# Fitting a helical minibinder to a rust fungus gag domain

An exposed patch of aromatic and aliphatic side chains poses a chemical problem: a binder must cover it closely without stranding the polar groups around it. Our target, a retrotransposon gag domain-containing protein from Austropuccinia psidii MF-1, presents such a patch, with phenylalanines, leucines and a tryptophan lying among glutamates and an asparagine. All structures and changes in binding here come from prediction, with nothing measured.

Target sequence: MDKINESNSNMPNLSTPFSHKRSPVKPKEELTDPFITDLSHQDNNKVLMKEARQLKEWPTLTGEGEYDHMSFIKPIYMLEEDYAIPDEFITARLHSLFEKSAKRWYHGIRQTNGKNTWSWWKQEIITKWANDAWRYKIENAFENSFFDPDKDKPLTWFLKEISRLNALYPEMSQKWYT

Starting binder: MRRRFLKRRGGRSRREVYEEYFRILSEMRSEYRRELRRLPRGSPEALEELENEVLRELREISREFQEELRKA

The two are predicted to dock like this:
């Protein structure tokens, strides 16, 4: 497997994470081997966290895209599943993942709140960027969408409209929000 | 298979074929919205099934569209 950044890179990836025969970490030592002799969760966790830290394609959130919250939360859910990442790793990393207006928002929240779980942060992100004003904007874009034969391709236009509708009804995508 | 282009005596011009295609796509968009609102909450499988159905219909109407263009 191995092209981890490849499987994480901006895939419209209809391709799978390559099932790679390589274990996440090769056994290193007989008695202190984190996979064989020790079974230490701390040692395994450190190895997985080192790999996760080295990934180049953690998503960022600017707060300025049309579906920014979804394109932030969903990839993090996939990383959590793939690397068994604990909440505290995610929350410790958030400051480096927010950019532009989202970074200012993040600092404002941190100034008035103590530590919080990743679930708590997901709800704050949804409240900030998947709120009623955003829904109205997407609904308005949907209601006022016009197919322009000189600029649009019918299939591309249709799929874009479906994406808008899917975003308006996020309860169907709840697995990555919980 | 349900055919969405209505039969017409006398055929269609190419412009009329495009206009009908756009009308059908707009209707499919509205149907998807209605079905999405009726889905059971918390069922990603139901959403996937609905999306797959719409994609199947989209492929079928694209085929009909090309056939109608050839006739025009």
């Amino acid at each position: 497997m191995d092209k981890i950044n490849e499987s994480n890179s901006n895939m419209p990836n209809l391709s799978t994470p390559f099932s790679h025969k390589r274990s996440p970490v090769k056994p290193k030592e007989e008695l202190t081997d984190p996979f064989i002799t020790d079974l230490s969760h701390q040692d395994n966790n450190k190895v997985l966290m080192k790999e996760a830290r080295q990934l180049k394609e953690w998503p960022t959130l600017t707060g300025e895209g049309e579906y920014d919250h979804m394109s932030f939360i969903k990839p993090i859910y996939m990383l959590e599943e793939d690397y068994a990442i604990p909440d505290e790793f995610i929350t410790a990393r958030l400051h480096s993942l927010f950019e532009k207006s989202a970074k200012r928002w993040y600092h404002g929240i941190r100034q008035t709140n103590g530590k919080n779980t990743w679930s708590w942060w997901k709800q704050e992100i949804i409240t900030k960027w998947a709120n009623d004003a955003w829904r109205y904007k997407i609904e308005n874009a949907f209601e006022n969408s016009f197919f322009d034969p000189d600029k649009d391709k019918p299939l591309t236009w249709f799929l874009k409209e479906i994406s808008r509708l899917n975003a308006l009804y996020p309860e169907m995508s709840q697995k990555w929000y919980t | 298979m349900r055919r969405r282009f209505l039969k017409r005596r006398g055929g269609r011009s190419r412009r009329e074929v495009y206009e009908e295609y756009f009308r059908i796509l707009s209707e499919m968009r509205s149907e998807y919205r209605r079905e999405l609102r009726r889905l059971p909450r918390g069922s990603p499988e139901a959403l996937e099934e609905l999306e797959n159905e719409v994609l199947r219909e989209l492929r079928e109407i694209s085929r009909e569209f090309q056939e109608e263009l050839r006739k025009a």

The 72-residue binder uses two helices. On the first, Y21, F22, L25 and M28 cover target F147, P154 and F158, while R29 and R33 form salt bridges with target E161 and E143. On the second, V54 and L58 meet target F158, and E51 hydrogen-bonds to target N166.

Every mutation is in the binder, and residues numbered above 72 always belong to the target. Each mutant is built on and compared with the incumbent, the best design so far.

## 1. L25Y/R37W

L25Y/R37W is predicted to be severely damaging. In the incumbent, L25 rests on P154 and F158, and R37 hydrogen-bonds to Y169. The mutant has no reliable bound arrangement from which to read new contacts. Either ring might be too bulky, and both mutations are discarded.

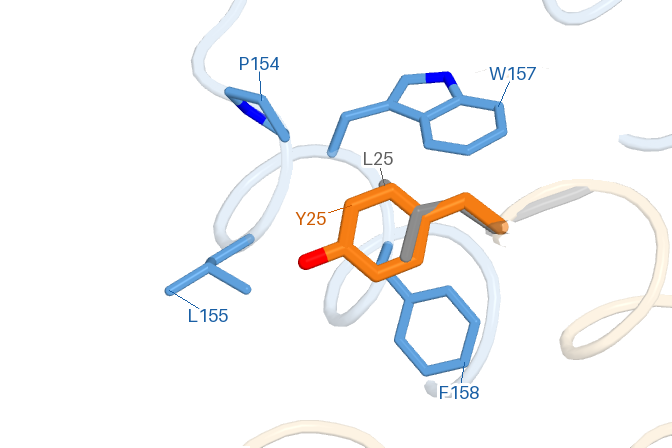
L25Y, overlaid on the earlier pose, near target P154, W157 and F158, with the old side chain gray, the new one orange and target residues blue. In every panel, a dashed line is a polar contact in that particular model; only those that persist from model to model count as bonds in the text.

## 2. S26D/R29K

S26D/R29K is predicted to strengthen binding. S26 only grazes W157, whereas D26 lies against F146 and hydrogen-bonds to the backbone of F147. K29 gives up the arginine's salt bridge with E161 but hydrogen-bonds to the backbone of F142 and S145.

The binder shifts, moving L25 from F158 toward F147. Backbone recognition may explain the gain, since lysine's compact ammonium group suits clustered carbonyls, but neither mutation is isolated. This mutant becomes the incumbent.

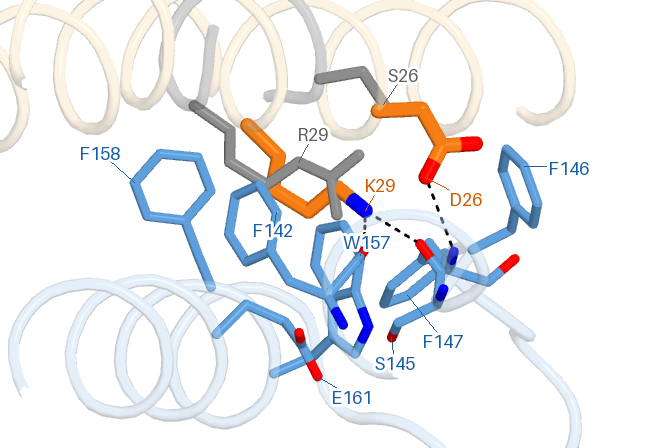
S26D and R29K with target F142, S145, F146, F147 and E161.

## 3. F22R/E51Q

With F22R/E51Q, binding is predicted to weaken greatly. F22 covers F147 and P149 from the first helix, but R22 hardly reaches F147. On the second helix, Q51 loses the hydrogen bond to N166, perhaps because an amide is a weaker acceptor than a carboxylate. Two separate attachments loosen together, and the incumbent stays.

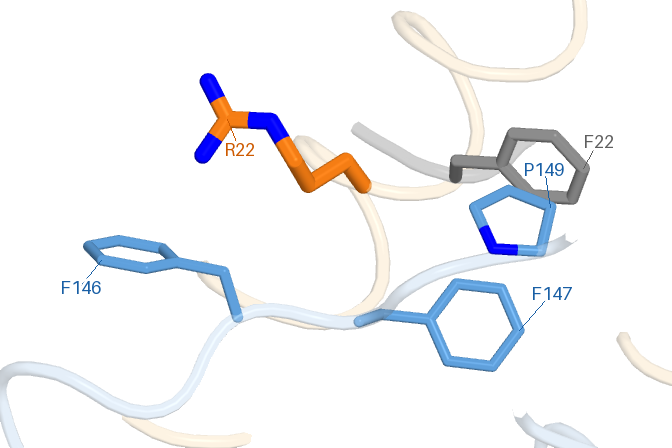
F22R beside target F146, F147 and P149.

## 4. L25M/S62E

L25M/S62E is predicted to do heavy damage. The flexible methionine keeps P154 and trades F147 for W157 and F158, while D26 slips off F146. Position 62, on the second helix, has no lasting target contact as either residue. These modest changes do not explain so large a loss, and the pair is dropped.

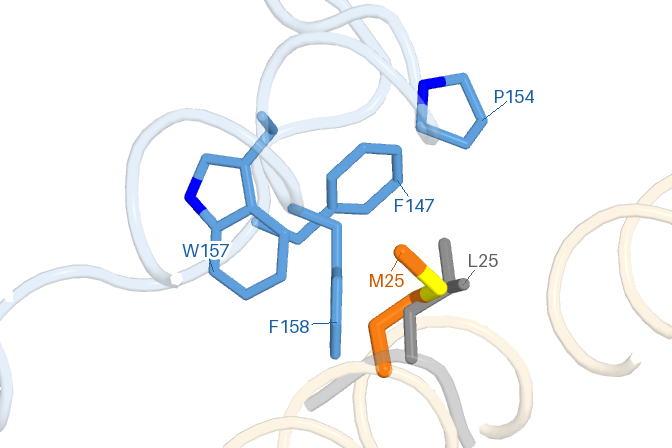
L25M among target F147, P154, W157 and F158.

## 5. F22R/L25M

F22R/L25M is predicted to be tolerated, with essentially no change in binding. R22 retains only P149, but M25 keeps F147 and P154 while adding W157 and F158. K29 gains a salt bridge with E161, and both Y32 and E51 lose their hydrogen bonds to N166.

Gains and losses may cancel, so the incumbent stands. Evidently F22R need not be ruinous: its partner in mutant 3 may have mattered.

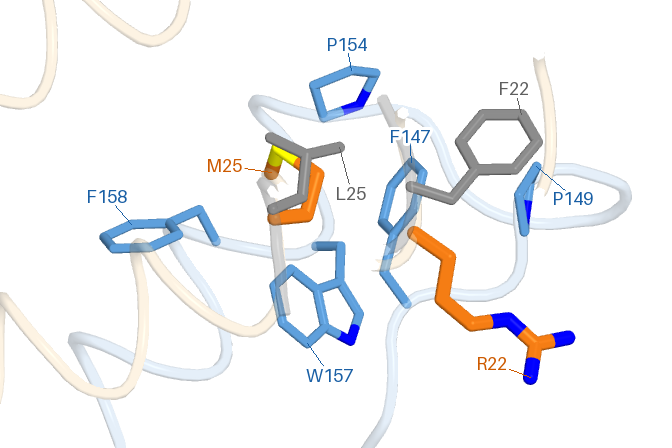
F22R and L25M with target F147, P149, P154, W157 and F158.

## 6. L25M/E57M

L25M/E57M is predicted to weaken binding. M25 again adds W157 and F158, and position 57 on the second helix has no steady contact before or after. Y18 picks up P149 and D150, but Y21 leaves P154 and F22 leaves F147 and P149. Losing that aromatic cover may outweigh the methionine's reach. Neither mutation is kept.

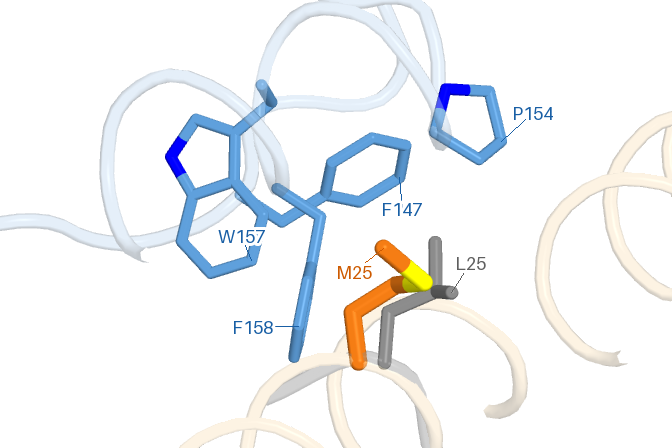
L25M next to target F147, P154, W157 and F158.

## 7. R33L/L58F

The prediction for R33L/L58F is much weaker binding. R33 lies along F142 and L165 and pairs its charge with E143, a double role that leucine cannot fill. Phenylalanine at 58 may also crowd F158, which L58 already touches. No dependable complex emerges to test either idea, and the incumbent remains.

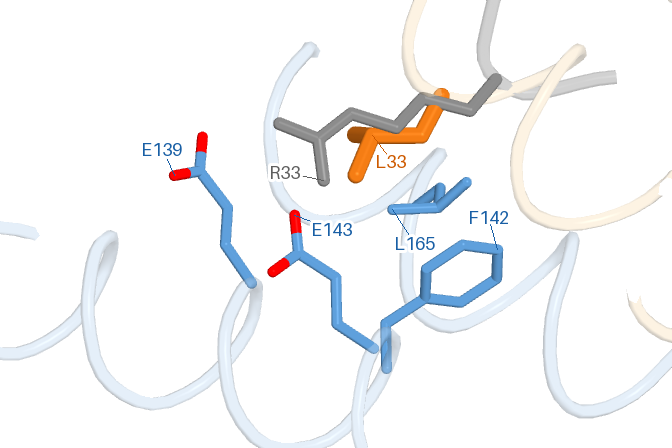
R33L near target E139, F142, E143 and L165.

## 8. K29E/L36K

K29E/L36K is predicted to be highly damaging. Glutamate cannot donate K29's hydrogen bonds to the backbone of F142 and S145, and it would bring negative charge near E161. Lysine at 36 would put a charge where leucine covers L165 and Y169. Both are plausible liabilities, though the mutant's placement is too uncertain to tell. It is set aside.

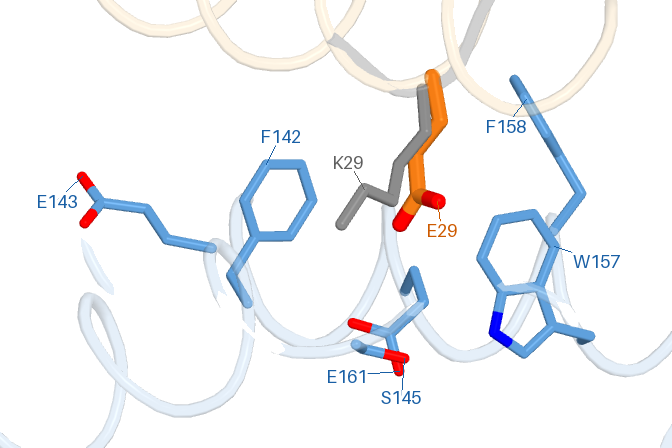
K29E, overlaid on the earlier pose, near target F142, S145, W157 and E161.

## 9. L25M/L58V

L25M/L58V is predicted to be advantageous. M25 adds W157 to the leucine's F147 and P154. V58, although smaller, touches P154, L155 and F158, where L58 reaches only F158. Y18 gains a hydrogen bond to D150, while D26 loses its hold on F146 and the F147 backbone.

The shorter side chain may let the second helix settle closer. Since L25M brings no gain with its earlier partners, the benefit probably depends on valine or on the combination. This is the new incumbent.

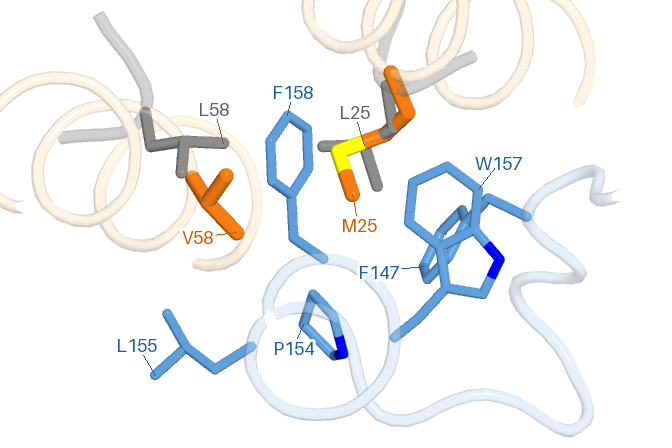
L25M and L58V against target F147, P154, L155, W157 and F158.

## 10. L55V/V58L

L55V/V58L is predicted to weaken binding sharply. L55, on the second helix, spans L155, L159 and I162, whereas valine reaches only L155. Restoring leucine at 58 loses P154. The pair has the same composition as before, so the placement of bulk appears to matter: long at 55 and short at 58. The incumbent keeps that order.

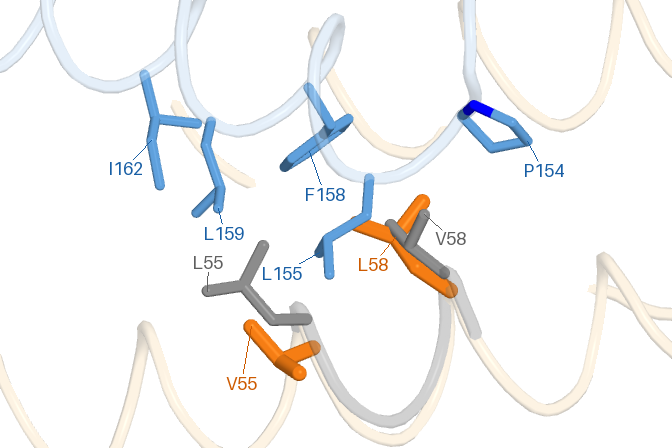
L55V and V58L with target P154, L155, F158, L159 and I162.

## 11. D26E/E51L

For D26E/E51L, a large loss of binding is predicted. D26 now only brushes F146, while E51 touches I162 and hydrogen-bonds to N166. Leucine cannot make that bond and might leave the target's amide unsatisfied. With no trustworthy model of the complex, the longer acid at 26 cannot be cleared either. Both are rejected.

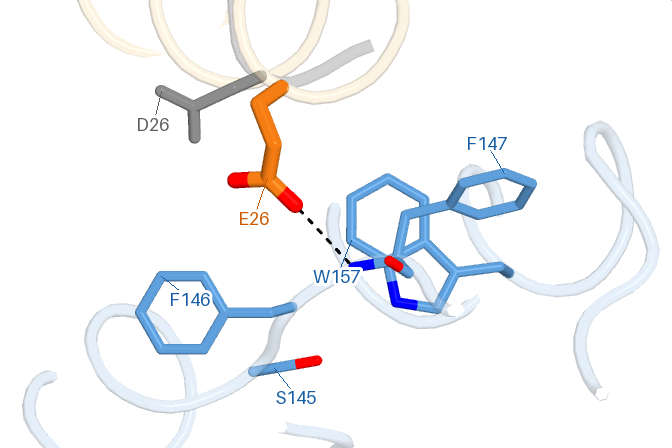
D26E beside target S145, F146, F147 and W157.

## 12. Y18L/L55K

Y18L/L55K is predicted to be strongly damaging. On the first helix, L18 keeps P149 but lacks the hydroxyl that bonds Y18 to D150. K55 keeps L155 and L159, loses I162 and brings a charge to a nonpolar surface. K29 and Y32 also leave F158. Either mutation could be costly, and the incumbent is unchanged.

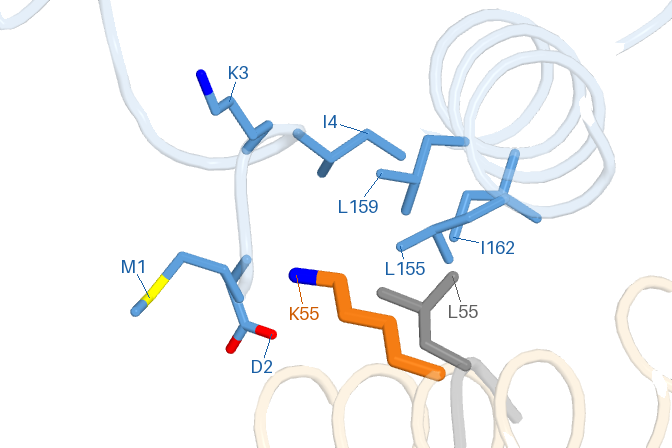
L55K near target L155, L159 and I162 and the target's N-terminal M1 to I4.

## 13. D26F/L47F

Binding is predicted to weaken substantially with D26F/L47F. F26 makes fuller contact with F146 than the aspartate does, and F47, early in the second helix, touches S173 just as leucine does. Elsewhere, Y18 loses its bond to D150, Y21 leaves P149 and M25 leaves F147. The added bulk may unseat the first helix from this target loop, so a local gain can mislead. Neither ring is retained.

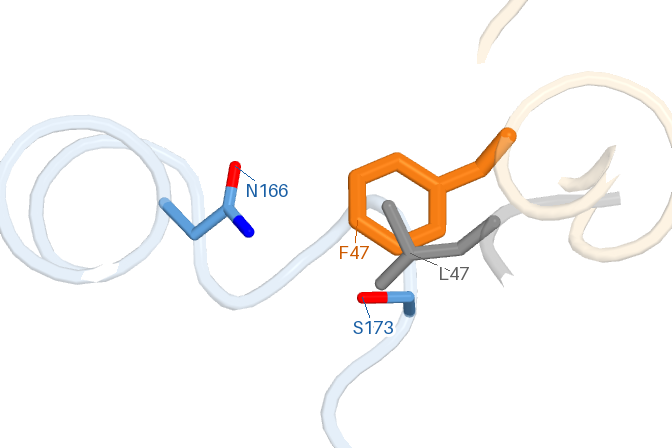
L47F with target N166 and S173.

## 14. L36G/P44A

L36G/P44A is predicted to be damaging. Glycine removes the side chain covering L165 and Y169, leaving only a faint touch on Y169. At the start of the second helix, P44 meets K175, whereas alanine merely skims E171 and M172. D26 regains its backbone hydrogen bond, but lost packing and glycine's poor helix propensity may count for more. The incumbent holds.

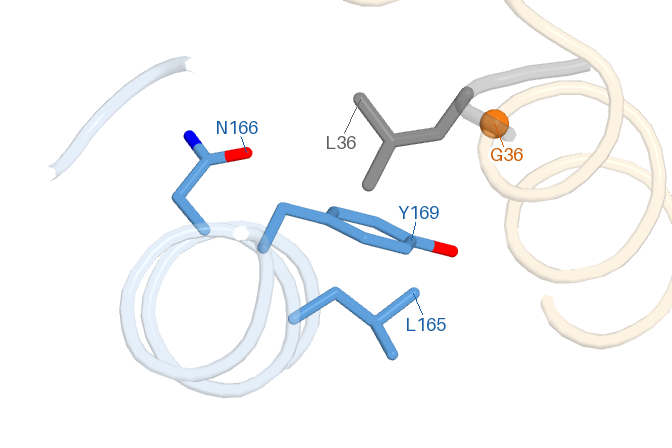
L36G near target L165, N166 and Y169.

## 15. R37L/E64Q

R37L/E64Q is predicted to strengthen binding. Near the end of the first helix, R37 scarcely touches Y169 and M172, whereas L37 settles against Y169. D26 also regains F146, and P44 meets S173. Position 64 has no stable target contact in either form.

Leucine against an aromatic ring is the more visible explanation, though an indirect effect of removing the charge at 64 remains possible. Both mutations enter the incumbent.

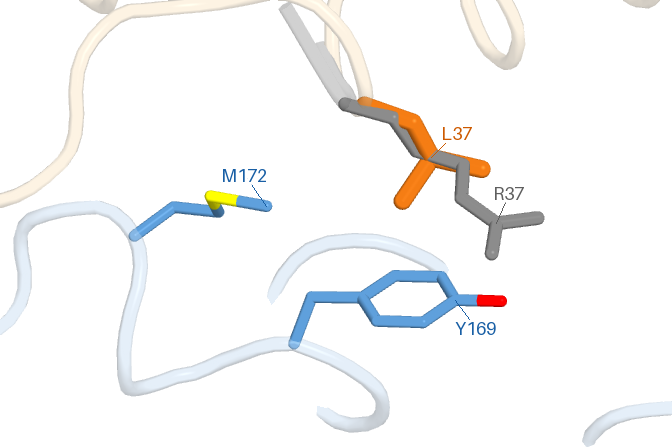
R37L beside target Y169 and M172.

## The resulting design

Mutant 15 is the best overall. It carries L25M/S26D/K29 in the middle of the first helix, with the lysine coming from R29K, together with R37L/L58V/E64Q. Its interface is modelled with confidence, and it is predicted to bind far better than the starting binder.

Final binder: MRRRFLKRRGGRSRREVYEEYFRIMDEMKSEYRRELLRLPRGSPEALEELENEVLREVREISRQFQEELRKA

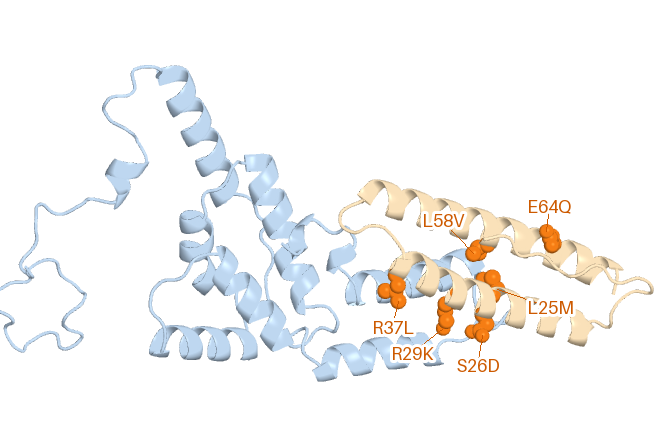
The final complex, with the target pale blue, the binder pale orange and side chains that differ from the start as orange spheres.

## What this target wants

The predictions favor a closely fitted nonpolar center. Binder M25, M28, Y32, V54, L55 and V58 cover the surface around target P154, L155, W157, F158 and I162. A long aliphatic side chain is favored at 55 and a short one at 58, with methionine at 25 succeeding alongside that valine. At the ends, aromatics at 18, 21 and 22 cover the loop from F146 to D150, and leucines at 36 and 37 cover L165 and Y169.

The favored polar groups have specific partners. Binder K29 meets the backbone of F142 and S145 and the charge of E161, R33 pairs with E143, and E51 bonds to N166. Aspartate remains the choice at 26, beside F146.

The predictions disfavor added aromatic bulk at 25, 26, 37, 47 and 58, charge or glycine at 36, charge or shortening at 55, and loss of the polar partners at 29, 33 and 51. Because every mutant changes two residues, these preferences are inferences from pairs, and each may depend on its neighbors.